Client: The target is a probable molybdenum cofactor guanylyltransferase from Planctomycetota.

Target sequence: MIKLEQLAGVVLCGGKSRRMGKEKYRLVVLGETLLQRICRIVQPEVSRILIVAAVDQQIPQSESNIEVLRDEIRDAGPLAGIAQALTYLQTTEDAPAAAFVTSCDVPLLKPELIRLLRNQLTEEFDAVVVRDSNFAYPLCAIYRIAAAATAARLITSGQHRAAALSENLRTSWLPLDAIRTVDQNLDSLLNCNTPEDYEHVKQALL

Starting minibinder: GKRRRSSRDRRRRSEEAAESALAYLEYLLKQAEKGKSESALQQARDLAKKFDKKGNGEALKKALAKFAKELKKALR

Backbone model:
Amino acid sequence: MIKLEQLAGVVLCGGKSRRMGKEKYRLVVLGETLLQRICRIVQPEVSRILIVAAVDQQIPQSESNIEVLRDEIRDAGPLAGIAQALTYLQTTEDAPAAAFVTSCDVPLLKPELIRLLRNQLTEEFDAVVVRDSNFAYPLCAIYRIAAAATAARLITSGQHRAAALSENLRTSWLPLDAIRTVDQNLDSLLNCNTPEDYEHVKQALL
Amino acid sequence: GKRRRSSRDRRRRSEEAAESALAYLEYLLKQAEKGKSESALQQARDLAKKFDKKGNGEALKKALAKFAKELKKALR
Repeated sequence: MIKLEQLAGVVLCGGKSRRMGKEKYRLVVLGETLLQRICRIVQPEVSRILIVAAVDQQIPQSESNIEVLRDEIRDAGPLAGIAQALTYLQTTEDAPAAAFVTSCDVPLLKPELIRLLRNQLTEEFDAVVVRDSNFAYPLCAIYRIAAAATAARLITSGQHRAAALSENLRTSWLPLDAIRTVDQNLDSLLNCNTPEDYEHVKQALL
Repeated sequence: GKRRRSSRDRRRRSEEAAESALAYLEYLLKQAEKGKSESALQQARDLAKKFDKKGNGEALKKALAKFAKELKKALR
């Protein structure tokens, strides 16, 4: 099992759907932006946070263990973001063993889900990834840092699908029914992408 | 013993980091060639400098040499 001091958090906040654009990460619920909320939820579960953001995104104040990595390749996609983040973390001093990867679009994320993923990452696996029968959630996952090489080779070969990473790793799949043990309504997987989603999230938090 | 295992672990981690860095540097070169980001070359230089400064081994030297060749080729 990966210890807390060996787990980083990666929050992908750049290259999102343009429908919400820059407004999404600045939306405020109960006195905090969605990005601030995600970081607050993730922070106790990891040793450091890496936010991957576009060069033109305004990122609110950073804490000492929160770092911003700018993605200067526009529309590169989430697989490129993962490759960038894992490669960066692998080169840092005291590199973590693994990273929890999420987006800033899931403001109802449960910290218990992060713990569940961490507990499932045993020595024979390179990743733990949430999946339903037909759909992987590559941005609800823990990847060992060594997966950086696979992600980088995939994007270099022209691959754009983030799910391809988990398909090319020794992946322990976590089905939705297992998620329901700590998150009965699957709130952790609820994307906040439209104004309607935003209103739903506000009601859920009141 | 212990020293050999610890030294082997550091060498292994360095080799893995070099492999990841090389693959990602190759991606950055391809994006620069496509004109997607003129700053991709700067990102590649910054990453290569970071590897050159810290814990460098023979694998990293090989990766940087390969990168230099690819960069020169891309600039033609």

Consultant: All structures and binding outcomes here are computed predictions, not measurements.

Client: The first mutant changes the binder's G to R at position 35 and S to K at position 39. G35 has no steady target contact, while S39 hydrogen-bonds to and packs against target E72. What happens?

Consultant: The pair is predicted to be strongly beneficial and becomes the baseline. R35 lies against target I73 and hydrogen-bonds to the backbone of R74, while K39 keeps only the packing on E72. Long, positive side chains may suit this acidic loop, though neither change can be credited alone.

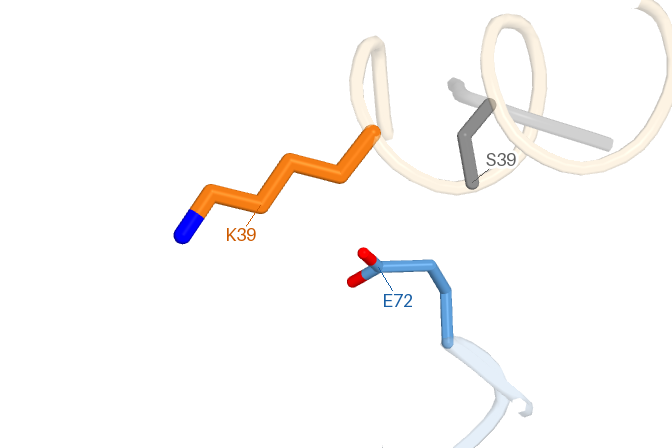
S to K at position 39 beside target E72, with the old side chain gray, the new one orange and target residues blue. Each close-up shows one of several predicted models, with close polar atoms joined by dashes; some don't hold up in repeat predictions, and the text doesn't count them.

Client: Next come S to D at position 20 and K to D at position 53. S20, in the binder's first helix, hydrogen-bonds to target Q90 and sits against A148 and A149. Loop residue K53 grazes target T91 and T92.

Consultant: This is predicted to be severely damaging, and no reliable pose emerges. Burying a charge against two alanines could be costly, but D53 may contribute too.

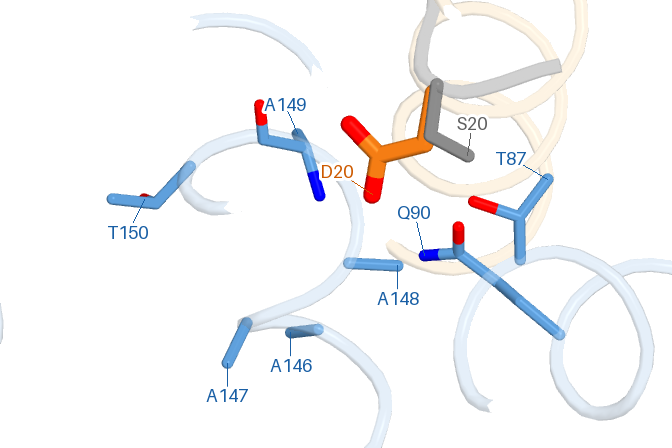
S to D at position 20, overlaid on the earlier pose, near target Q90, A148 and A149.

Client: What about A to I at position 23 and R to A at position 76? A23 touches target A152, and its backbone hydrogen-bonds to T156. R76, at the binder's tip, has no lasting contact.

Consultant: This comes out ahead in the prediction, and both changes are kept. I23 loses the hydrogen bond but covers target A152 and R153, while A76 stays clear. Extra nonpolar packing along this target helix is the likely gain.

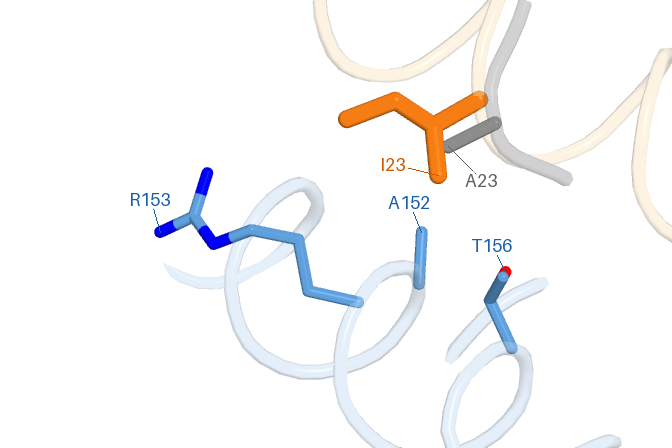
A to I at position 23, with target A152, R153 and T156.

Client: And L to Y at position 47 with F to L at position 51? Both are in the binder's second helix, L47 against target Q84 and F51 across T87, Y88 and T91.

Consultant: The pair is predicted to be neutral, so the baseline stands. Y47 keeps the Q84 contact and adds hydrogen bonds to the target backbone at Q84 and Y88. L51 reaches Y88 and T91 but not T87, so a gain may offset a loss.

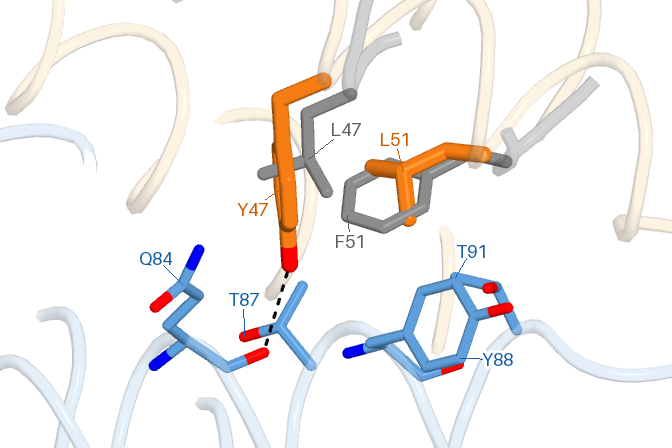
L to Y at position 47 and F to L at position 51, with target Q84, T87, Y88 and T91.

Client: Now take A to V at position 17 and K to S at position 53. A17 rests on target Q90 and T91, and K53 skims Y88, T91 and T92.

Consultant: These are predicted to impair binding and are dropped. V17 touches the same residues, S53 has no steady partner, and binder E19 loses its salt bridge to target R153. The branched valine may nudge the helix out of place.

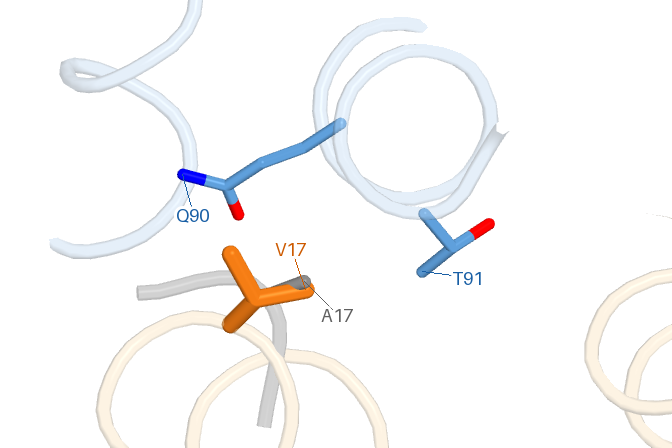
A to V at position 17, with target Q90 and T91.

Client: How about S to P at position 20 and Q to K at position 43? S20 has its bond to target Q90 and its alanine contacts. Q43 packs on target D71 and E72 and hydrogen-bonds to the backbone of R70 and E72.

Consultant: The mutant falls far behind in the prediction. P20 still meets the alanines and K43 still meets E72, but the hydrogen bonds at both positions disappear. That loss, or proline straining the helix, could explain it.

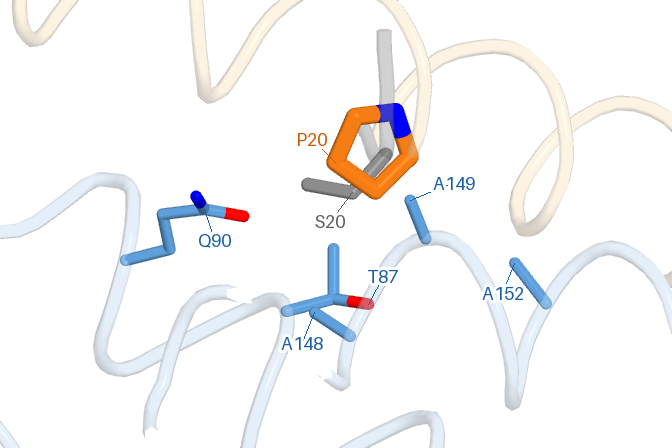
S to P at position 20, with target Q90, A148 and A149.

Client: Consider F to Y at position 51 and L to F at position 60. F51 spans target T87, Y88 and T91, and L60, in the binder's third helix, also touches T91.

Consultant: They are predicted to be deleterious. Y51 retains only T91, and F60 loses touch with the target. Perhaps the larger side chains cannot settle around this target helix.

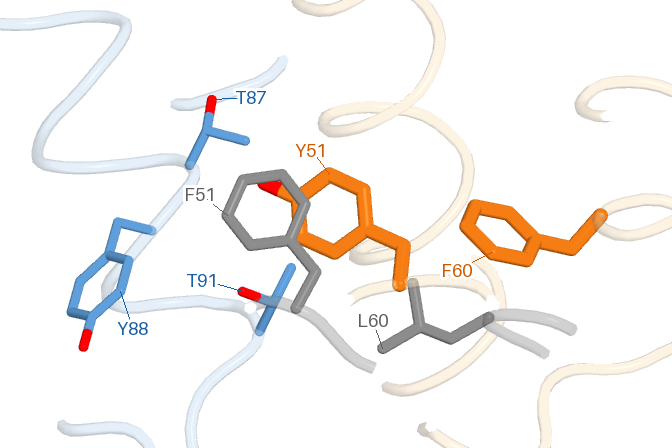
F to Y at position 51 and L to F at position 60, with target T87, Y88 and T91.

Client: What of E to D at position 19 and F to W at position 51? E19 lies on target A149 and forms a salt bridge with R153, and F51 covers T87, Y88 and T91.

Consultant: This is predicted to impair binding greatly. The shorter D19 keeps the salt bridge but leaves A149, and W51 touches only T87. Tryptophan may be too bulky here, although both positions lose packing.

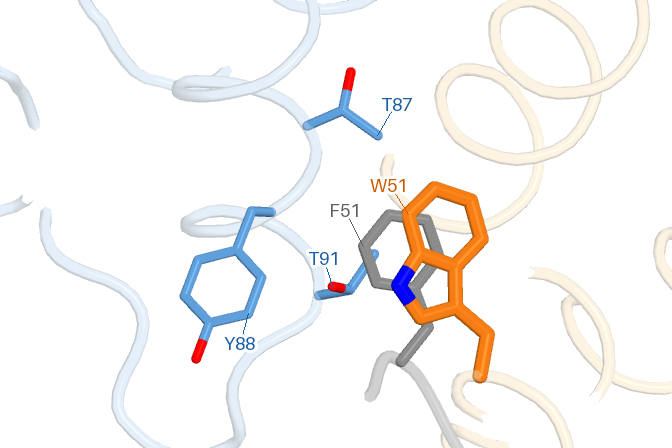
F to W at position 51, with target T87, Y88 and T91.

Client: Then there is E to R at position 19 with Y to L at position 24. E19 has those same partners, and Y24 packs against target A83, Q84 and I155.

Consultant: The combination is predicted to be tolerated, with no real gain, so the baseline remains. R19 only brushes target A149 and R153, while L24 contacts A83, Q84, T87 and A152. Either the salt bridge matters little or leucine's packing makes up for it.

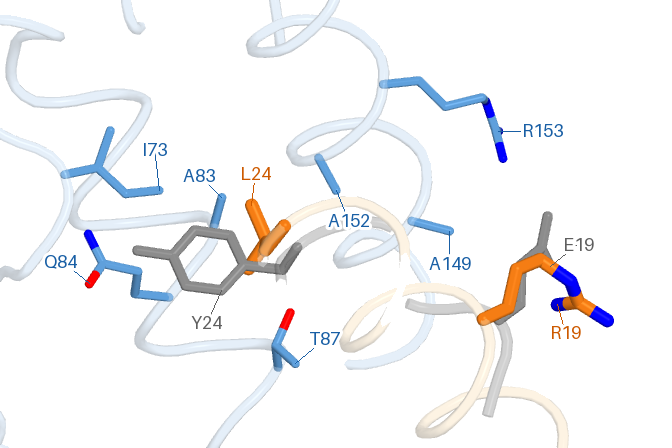
Y to L at position 24 and E to R at position 19, with target A83, Q84, T87, A152 and R153.

Client: And A to K at position 40 with F to I at position 51? A40 only grazes target E72, and F51 sits on T87, Y88 and T91.

Consultant: The pair is predicted to be highly damaging. K40 gains a salt bridge to target D71 and packing on I73, but I51 makes no steady contact, and binder L60 leaves target T91. Losing that patch probably outweighs the new charge pair.

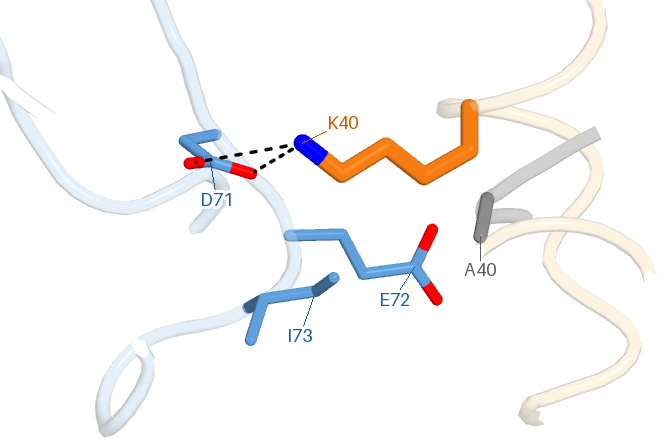
A to K at position 40, with target D71, E72 and I73.

Client: What follows from E to M at position 16 and L to S at position 47? E16 makes glancing contact with target Q90 and A146, and L47 rests on Q84.

Consultant: This is predicted to be advantageous and becomes the baseline. M16 packs against target A146, while S47 gives up its contact. A flexible nonpolar chain plausibly suits alanine better than a carboxylate does, though the two changes are not separated.

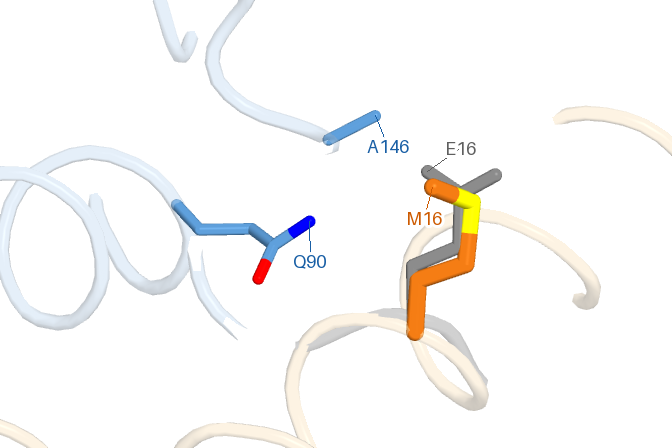
E to M at position 16, with target Q90 and A146.

Client: Suppose we take A to V at position 21 and I to W at position 23. A21 just reaches target T87 and T91, and I23 covers A152 and R153.

Consultant: That comes out behind in the prediction. V21 packs on target T87, and W23 adds packing and a backbone hydrogen bond with T156. The added contacts do not explain the drop, though binder R35 does lose its bond to the target R74 backbone.

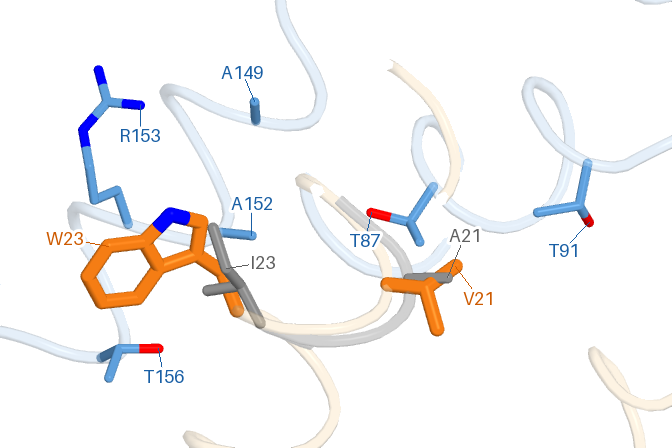
I to W at position 23 and A to V at position 21, with target T87, A152, R153 and T156.

Client: How do M to Q at position 16 and Y to N at position 24 fare? M16 touches target A146, and Y24 now lies against Q84, T87 and I155.

Consultant: They are predicted to be strongly deleterious, leaving no trustworthy pose. Both put amides in place of nonpolar surface, and asparagine may be too small and polar for a site that accepted leucine.

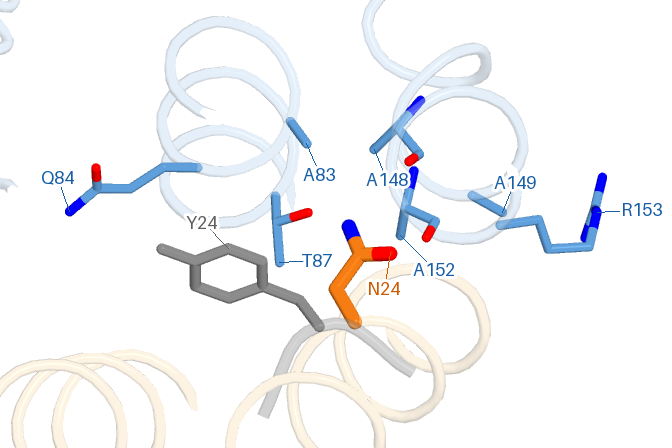
Y to N at position 24, overlaid on the earlier pose, near target A83, Q84, T87 and A152.

Client: And I to M at position 23 with Y to H at position 24? I23 sits on target A152 and R153, and Y24 on Q84, T87 and I155.

Consultant: This lands far behind in the prediction, and its placement is uncertain. Histidine keeps a ring but is more polar, suggesting that position 24 needs hydrophobic bulk more than aromaticity. M23 could share the blame.

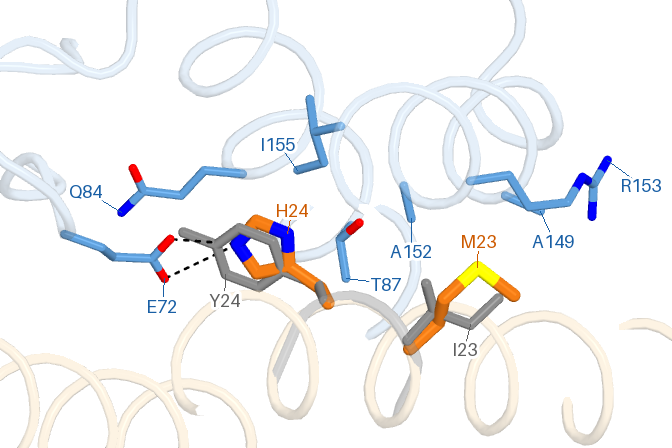
Y to H at position 24 and I to M at position 23, with target Q84, T87, A152, R153 and I155.

Client: What about Y to R at position 27 and F to L at position 51? Y27 packs against target I155, and F51 against T87, Y88 and T91.

Consultant: The mutant is predicted to impair binding severely, with no dependable pose. A charge beside I155 is the likelier cause, since L51 was tolerated earlier, albeit alongside Y47.

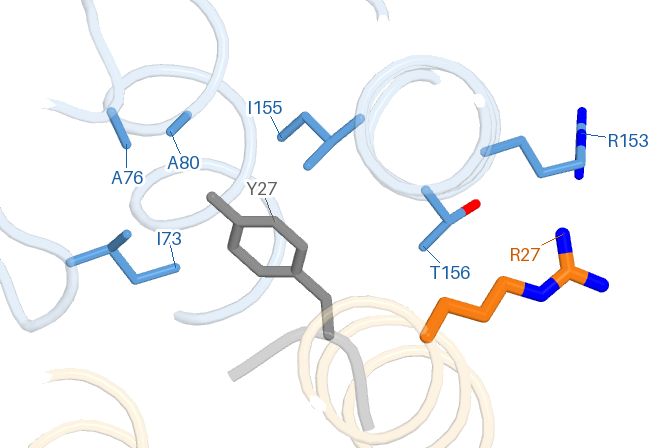
Y to R at position 27, with target I73, A80, I155 and T156.

Client: Which design is best overall?

Consultant: The one carrying M16, I23, R35, K39, S47 and A76. It is predicted to bind far better than the start, with a confidently modelled interface.

Final sequence: GKRRRSSRDRRRRSEMAAESALIYLEYLLKQAEKRKSEKALQQARDSAKKFDKKGNGEALKKALAKFAKELKKALA

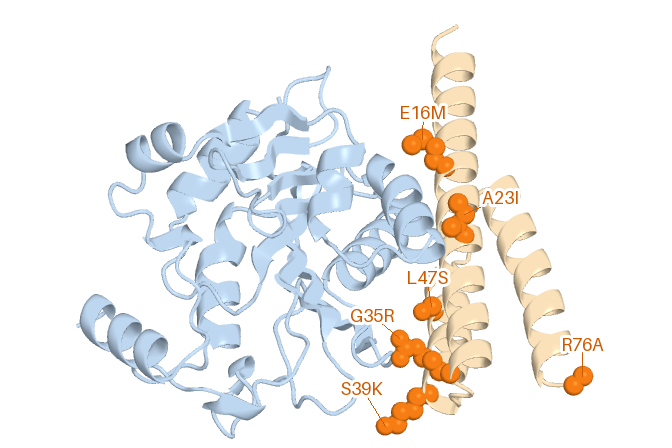
The final complex, with the target pale blue, the binder pale orange and side chains that differ from the start as orange spheres.

Client: So what does this target want from a binder?

Consultant: The predictions favor a largely nonpolar first helix: methionine at 16 on target A146, isoleucine at 23 on A152 and R153, tyrosine or perhaps leucine at 24 near Q84 and T87, and tyrosine at 27 on I155. Small residues suit 17, 20 and 21, with S20 bonding to target Q90. Binder F51 and L60 cover the patch around target T91, while R35 and Q43 hydrogen-bond to the backbone of the target's E72 to R74 loop.

They disfavor aspartate or proline at 20, small polar residues or histidine at 24, arginine at 27, tryptophan at 23, and tyrosine, tryptophan or isoleucine at 51. Because every change came paired with another, these preferences remain inferences.